Interviewer: What is the target?

Designer: A bacterial DUF4926 domain-containing protein, possibly just one domain of it.

Interviewer: And the site?

Designer: Mostly a face of beta strands with neighbouring loops, mixing hydrophobic, polar and acidic side chains.

Interviewer: The target sequence is: MITELDRVVLTHDLAEYNLKVGDIGTVVLVHQEGLGYEVEFMTLTGQTITIISLFSSQIRAIGNREIAQARVLS

The starting binder is an antibody Fv with a heavy chain (HC) and a light chain (LC): VH: EVQLVQSGAEVKKPGASVKVSCKASGYTFTGYSIHWVRQAPGQGLEWIGGILAKFDFKIYRRKFQGRVTMTADTSTSTVYMELSSLRSEDTAVYYCARRFLGYYAYWGQGTLVTVSS VL: DVQVTQSPSSLSASVGDRVTITCRSSQSISESSGLSLLSWYLHKPGKAPQLLIYEVSKRASGVPDRFSGSGSGTDFTLTISSLQPEDFATYYCMQMHGNIGTFGQGTKVEIK

Predicted structure:
Amino acid sequence: MITELDRVVLTHDLAEYNLKVGDIGTVVLVHQEGLGYEVEFMTLTGQTITIISLFSSQIRAIGNREIAQARVLS
Amino acid sequence: EVQLVQSGAEVKKPGASVKVSCKASGYTFTGYSIHWVRQAPGQGLEWIGGILAKFDFKIYRRKFQGRVTMTADTSTSTVYMELSSLRSEDTAVYYCARRFLGYYAYWGQGTLVTVSS
Amino acid sequence: DVQVTQSPSSLSASVGDRVTITCRSSQSISESSGLSLLSWYLHKPGKAPQLLIYEVSKRASGVPDRFSGSGSGTDFTLTISSLQPEDFATYYCMQMHGNIGTFGQGTKVEIK
Repeated sequence: MITELDRVVLTHDLAEYNLKVGDIGTVVLVHQEGLGYEVEFMTLTGQTITIISLFSSQIRAIGNREIAQARVLS
Repeated sequence: EVQLVQSGAEVKKPGASVKVSCKASGYTFTGYSIHWVRQAPGQGLEWIGGILAKFDFKIYRRKFQGRVTMTADTSTSTVYMELSSLRSEDTAVYYCARRFLGYYAYWGQGTLVTVSS
Repeated sequence: DVQVTQSPSSLSASVGDRVTITCRSSQSISESSGLSLLSWYLHKPGKAPQLLIYEVSKRASGVPDRFSGSGSGTDFTLTISSLQPEDFATYYCMQMHGNIGTFGQGTKVEIK
């Protein structure tokens, strides 16, 4: 189950922020036992892009065999 | 039950500032952002901005950037909106509202701010 | 910037009439996420806005079933199947895009 401080992966684009499927965020709040989440997205240098409310359907947990790649935000 | 109670009406002169409060009760204050929406006479609803108190995370509509400041006091479960350099077109009823996901189900009663010379 | 336009700006109707209000957004979020964050509000002078419909078609708690919402993409509709005396008000749609809520300009429903 997804909990606070878990890393999560977008399953849908967030076009307003130029965030895409596969981008990784951190759960900072859990709403109503996992109906929704506040998720923080940061650049690799630690600058917060946004904290945004997402439904459980818009994220998934990181997979056991997944590796992060750097994508240029723009 | 969730309640949002706002401070009382204000009358200000152009160029002054106003600070409106919104006291929350009936829920975990830090678990939801509070947003501000206004309605000027004869106009529709206009979103101003919002604050997620737990992380002091703020977002303002571009039109208000530089004139609006939102703050929160978690010890009193209160959000404040301060609007500076007031103009007559800032005359409006100002509402606070609690956001959940994509909507606002809970609203304060409104605060009339009148800017007149 | 997202623009949200309602039609009509005002209408006159009688108790019992079917009323339809449309909302058009300049951008669609639903195509990328499968979710549309469009909500409808009722607003009367001297009162706070009241949530009627969220997520396009879901009625908020306590909202009568004569209110319904539909639509997808950029085009959305609020329908009042049989207008009641308490329904004379101004109605707003609002699209949430990221953390920003954009309201339509409103539709005033007046008694004929």

How should I read the results?

Designer: Numbering runs sequentially along each chain and follows no antibody scheme. All structures and outcomes come from computation, not experiment.

Interviewer: Classify LC G98→F as a gain, a loss or neutral for binding.

Designer: A predicted loss. This CDR-L3 glycine hydrogen-bonds through its backbone to target E16. The loop may need glycine's flexibility or small size, but the mutant has no reliable modelled pose to confirm that. The starting sequence remains our working design.

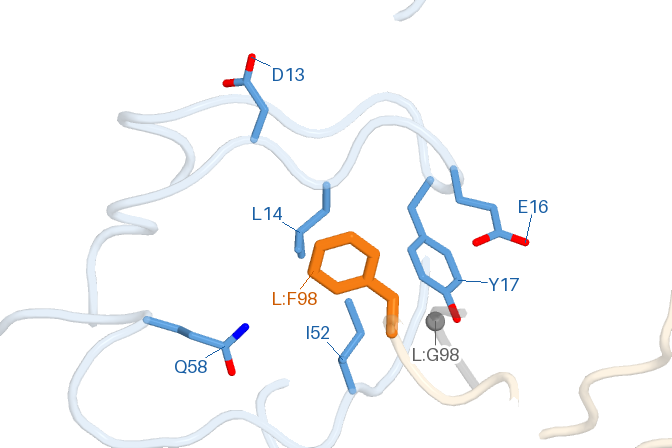
LC G98→F near target E16, Y17 and I52, with the old residue gray, the new one orange and target residues blue. Each close-up shows one of several predicted models, with close polar atoms joined by dashes; the description keeps to bonds found in a majority of the models.

Interviewer: Does HC K54→L tend to improve or spoil binding?

Designer: It tends to spoil predicted binding. In CDR-H2, the lysine forms a salt bridge with target E4 and rests against target L29. Leucine cannot pair with the acid, a plausible cause, though the mutant's placement is uncertain.

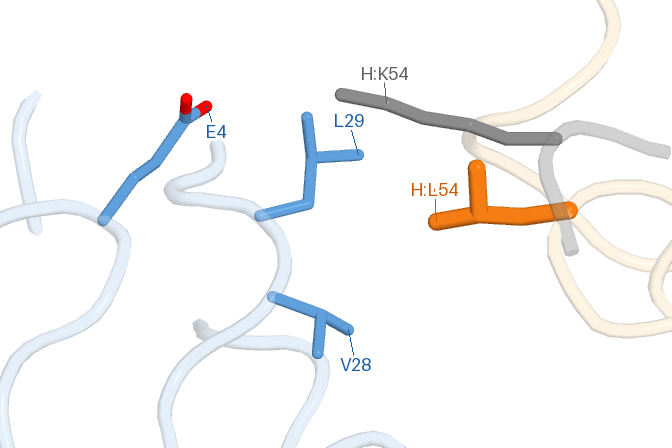
HC K54→L with target E4, V28 and L29.

Interviewer: Tell me whether HC F100→L strengthens, preserves or compromises binding.

Designer: Binding is predicted to be compromised. The CDR-H3 ring lies against target H31, Q32 and L35. Leucine is hydrophobic too, but may be unable to cover that patch. There is no dependable pose to check.

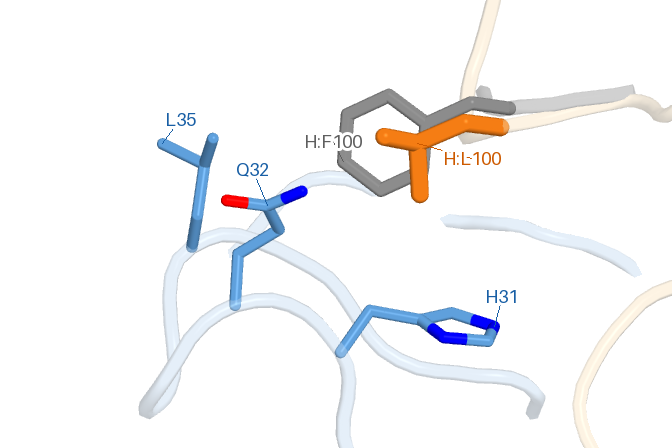
HC F100→L with target H31, Q32 and L35.

Interviewer: What happens if we go with HC F100→H?

Designer: Predicted binding gets weaker, again without a trustworthy pose. Histidine keeps a flat ring but is smaller and more polar. Both replacements suggest that this patch prefers a broad hydrophobic ring, so phenylalanine stays.

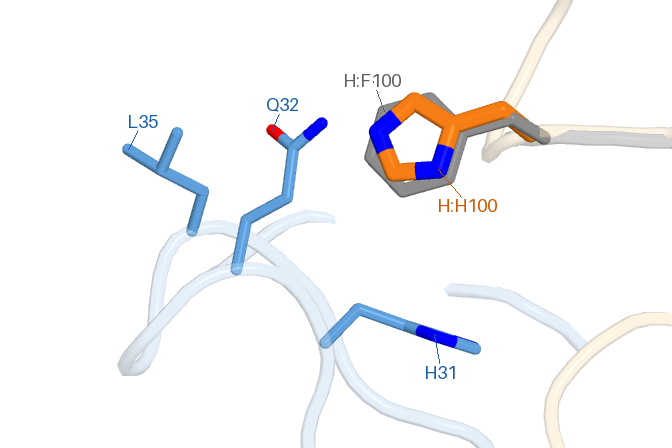
HC F100→H with target H31, Q32 and L35.

Interviewer: Gain, loss or no change from HC F55→K?

Designer: A predicted gain. This CDR-H2 phenylalanine contacts target V28, L29 and I51. Lysine still touches V28 and I51 and adds a salt bridge to target E40, while HC K54 also settles against V28. Lysine probably suits the spot because its hydrocarbon stem covers the hydrophobic residues while its charged tip reaches the acid. It joins the working design.

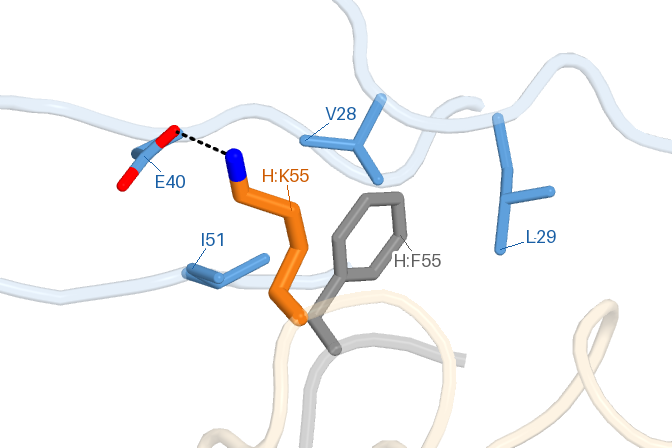
HC F55→K with target V28, L29, E40 and I51.

Interviewer: If HC K54→L and HC I59→Y were the only differences from the working design, would binding remain the same?

Designer: No, it is expected to decrease. Leucine stays against target V28 and L29 but gives up the salt bridge to E4 and a hydrogen bond to the V28 backbone. HC I59, also in CDR-H2, grazes target Y17, whereas tyrosine finds no lasting contact. HC K55 also loses target V28, and LC N99 loses a hydrogen bond to target Y17. The leucine is unfavorable alone in the starting design, but the tyrosine's share is unknown. Neither is kept.

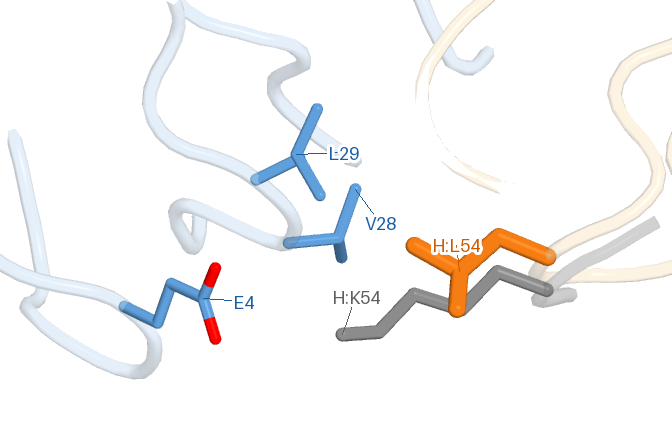
HC K54→L with target E4, V28 and L29.

Interviewer: Label LC H97→E as gain, loss or neutral.

Designer: Neutral, by prediction. In the working design this CDR-L3 histidine only brushes target E16, and so does glutamate. The contact is probably too marginal for the like charges to matter. Histidine stays.

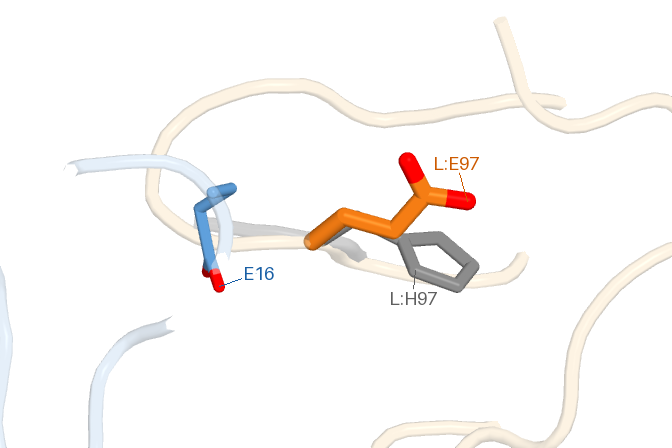
LC H97→E with target E16.

Interviewer: Is HC S33→W likely to improve binding or spoil it?

Designer: It improves predicted binding. The CDR-H1 serine has no consistent partner, while tryptophan reaches far enough to hydrogen-bond with target E38. HC R99 also gains a hydrogen bond to target S53. In exchange, LC E55 leaves target F55 and LC N99 loses its hydrogen bonds to target Y17. The new bonds to the strands seem to outweigh those losses, and the tryptophan is carried forward.

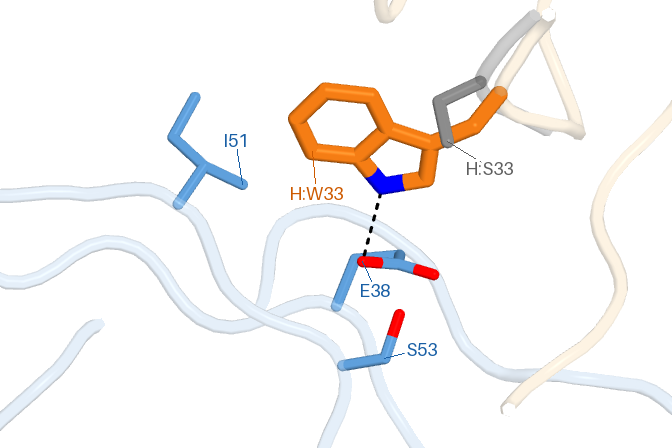
HC S33→W with target E38, I51 and S53.

Interviewer: Tell me how LC E55→I affects binding.

Designer: It compromises modelled binding. This CDR-L2 glutamate now has no stable contact. Isoleucine meets the ring of target F55, and LC G98 gains a backbone hydrogen bond to target E16. Those added contacts don't explain the decline. Glutamate stays.

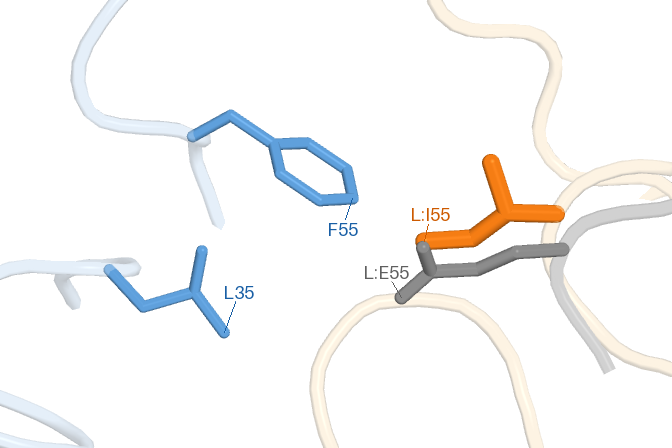
LC E55→I with target L35 and F55.

Interviewer: What happens with HC L52→F and HC R99→Y together?

Designer: Predicted binding improves greatly, and both enter the working design. In CDR-H2, leucine only skims target V28, L29 and I51, while phenylalanine sits against L29, E38 and I51. In CDR-H3, tyrosine trades arginine's hydrogen bond to target S53 for a faint touch.

Elsewhere, HC W33 gains contact with target I51, HC L101 with target G36, and LC S33 a backbone hydrogen bond to target H12. HC K54 loses its packing against target V28 and L29, and LC N99 its bond to the target I51 backbone. The larger ring at HC 52 may fill spare room over the strands, but neither mutation appears alone, so the credit belongs to the pair.

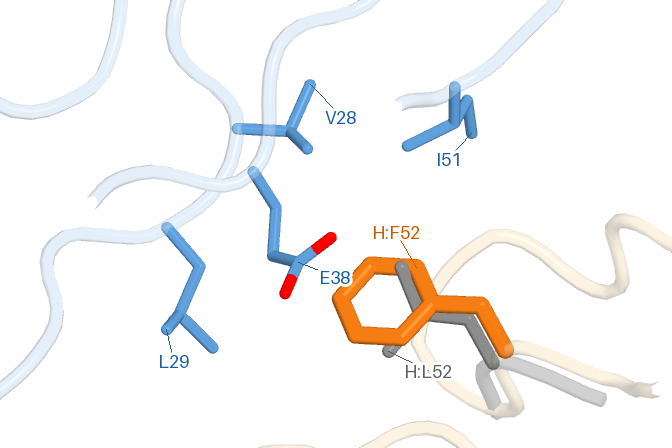
HC L52→F with target V28, L29, E38 and I51.

Interviewer: Gain, loss or no change from HC Y99→M with HC L101→Y?

Designer: A computed loss. Methionine grazes target S53 just as tyrosine does. HC L101 lies against target L35, G36, S53 and F55. Its replacement keeps the last three, adds target H31 and L54, and hydrogen-bonds to H31 and the Y37 backbone. However, HC F100 loses target Q32 and L35, and LC E55 loses the contact it has regained with target F55. The bulkier residue may displace its CDR-H3 neighbour, though the two mutations' effects can't be separated. Both are dropped.

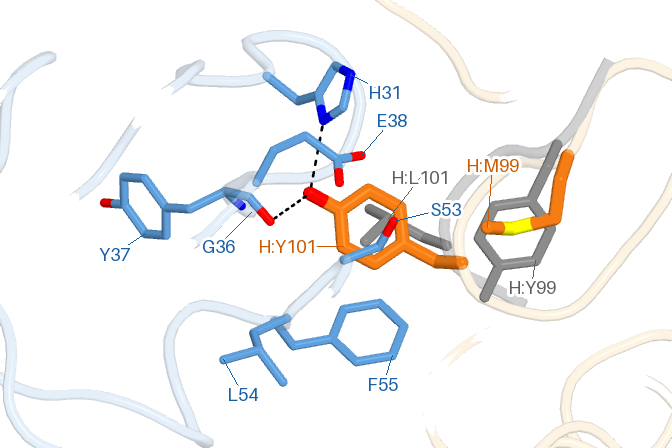
HC L101→Y and HC Y99→M with target H31, G36, Y37, S53, L54 and F55.

Interviewer: If HC I59→L were the only difference, would binding remain the same?

Designer: Yes, it is predicted to stay about the same. Both isomers just brush target Y17. LC H97 gains a hydrogen bond to target E16 while LC S33 loses its bond to target H12, perhaps an even trade. Isoleucine stays.

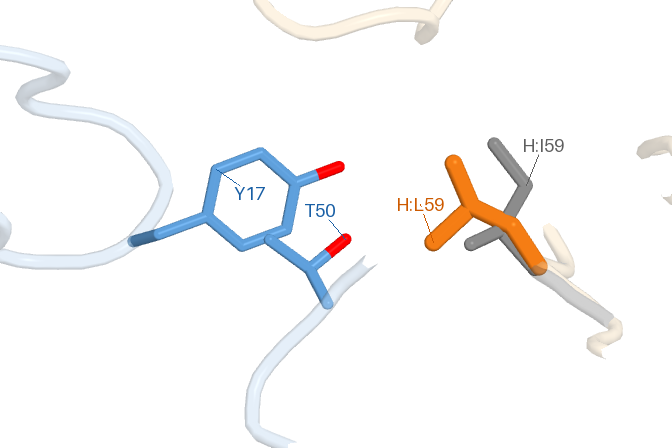
HC I59→L with target Y17 and T50.

Interviewer: How would you label LC S33→N: gain, loss or neutral?

Designer: Neutral in the predictions. This CDR-L1 serine rests against target H12 and makes a backbone hydrogen bond to it. Asparagine only skims target H12 and Q58, but a backbone hydrogen bond from LC G98 to target E16 may compensate. The working design keeps serine.

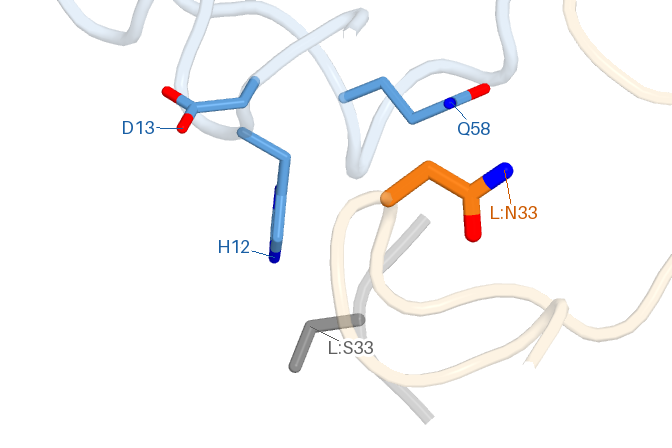
LC S33→N with target H12, D13 and Q58, the old binder overlaid on the new pose.

Interviewer: Does HC F100→T with LC E55→M tend to improve or spoil binding?

Designer: It spoils predicted binding severely. Of phenylalanine's contacts with target H31, Q32 and L35, threonine retains only a light touch on H31. Methionine lies against target F55, as glutamate does. Losing the ring is the likelier cause, given the other HC F100 mutants, though methionine may contribute. Neither is adopted.

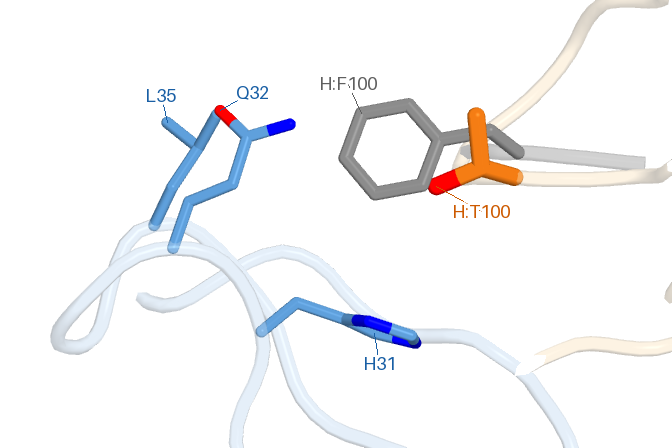
HC F100→T with target H31, Q32 and L35.

Interviewer: Tell me what LC E55→D does to binding.

Designer: Predicted binding is essentially intact. The shorter aspartate hardly reaches target F55, and LC H97 gains a hydrogen bond to target E16. Together with the isoleucine mutant, this suggests that charge or polarity matters more here than contact with the ring. Glutamate remains.

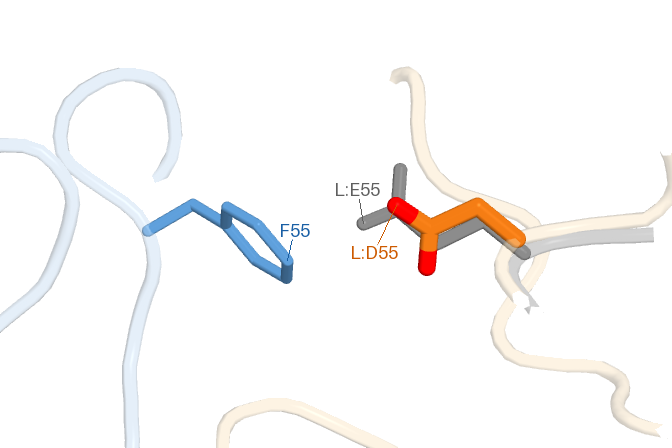
LC E55→D with target F55.

Interviewer: What happens if we go with LC S32→N?

Designer: Very little; computed binding is roughly unchanged. This CDR-L1 serine grazes target H12 and Q58, while asparagine grazes target D13, L14 and A15. LC S33 loses its backbone bond to target H12, again at no evident cost, so this edge seems tolerant. Serine stays.

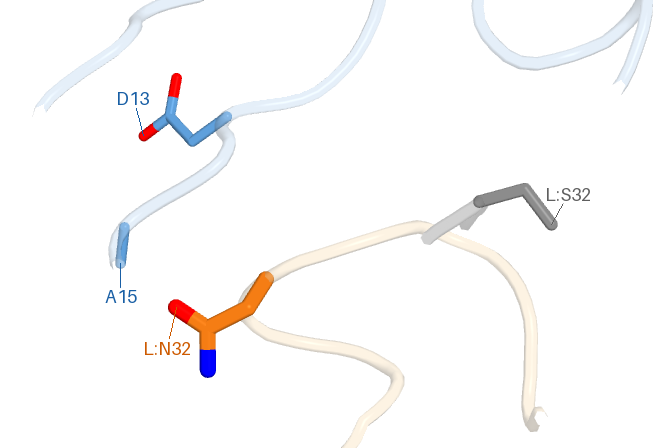
LC S32→N with target D13 and A15, the old binder overlaid on the new pose.

Interviewer: Which design comes out best overall?

Designer: The one carrying HC S33→W, L52→F, F55→K and R99→Y, with the LC unchanged. It is predicted to bind far better than the start, and its interface is modelled with confidence.

Its sequence is: VH: EVQLVQSGAEVKKPGASVKVSCKASGYTFTGYWIHWVRQAPGQGLEWIGGIFAKKDFKIYRRKFQGRVTMTADTSTSTVYMELSSLRSEDTAVYYCARYFLGYYAYWGQGTLVTVSS VL: DVQVTQSPSSLSASVGDRVTITCRSSQSISESSGLSLLSWYLHKPGKAPQLLIYEVSKRASGVPDRFSGSGSGTDFTLTISSLQPEDFATYYCMQMHGNIGTFGQGTKVEIK

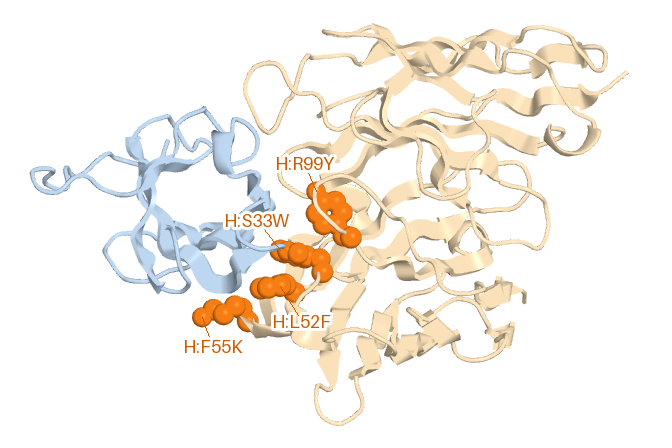
The whole final complex, with the target pale blue, the binder pale orange and side chains that differ from the start as orange spheres.

Interviewer: What does this target want from a binder?

Designer: The predictions favor aromatic side chains across its strands. HC F52 covers target L29, E38 and I51, HC W33 donates a hydrogen bond to target E38, and HC F57 lies on target T48, T50 and I51. HC F100 covers target H31, Q32 and L35. HC Y99 is supported only in combination with HC F52. Positive charges are favored beside these rings, with HC K54 pairing with target E4 and HC K55 with target E40.

Leucines at HC 101, LC 35 and LC 37 surround target F55, with an acidic residue at LC 55 nearby. The LC G98 backbone bonds to target Y17, and LC N99 bonds to target S53. LC 32, LC 33, LC 97 and HC 59 each tolerate a substitution without benefit.

The predictions argue against shrinking HC F100, removing the charge at HC K54, putting a bulky ring at LC G98 or making LC 55 hydrophobic. They also caution against accepting a mutation for its added contacts without checking what its neighbours lose.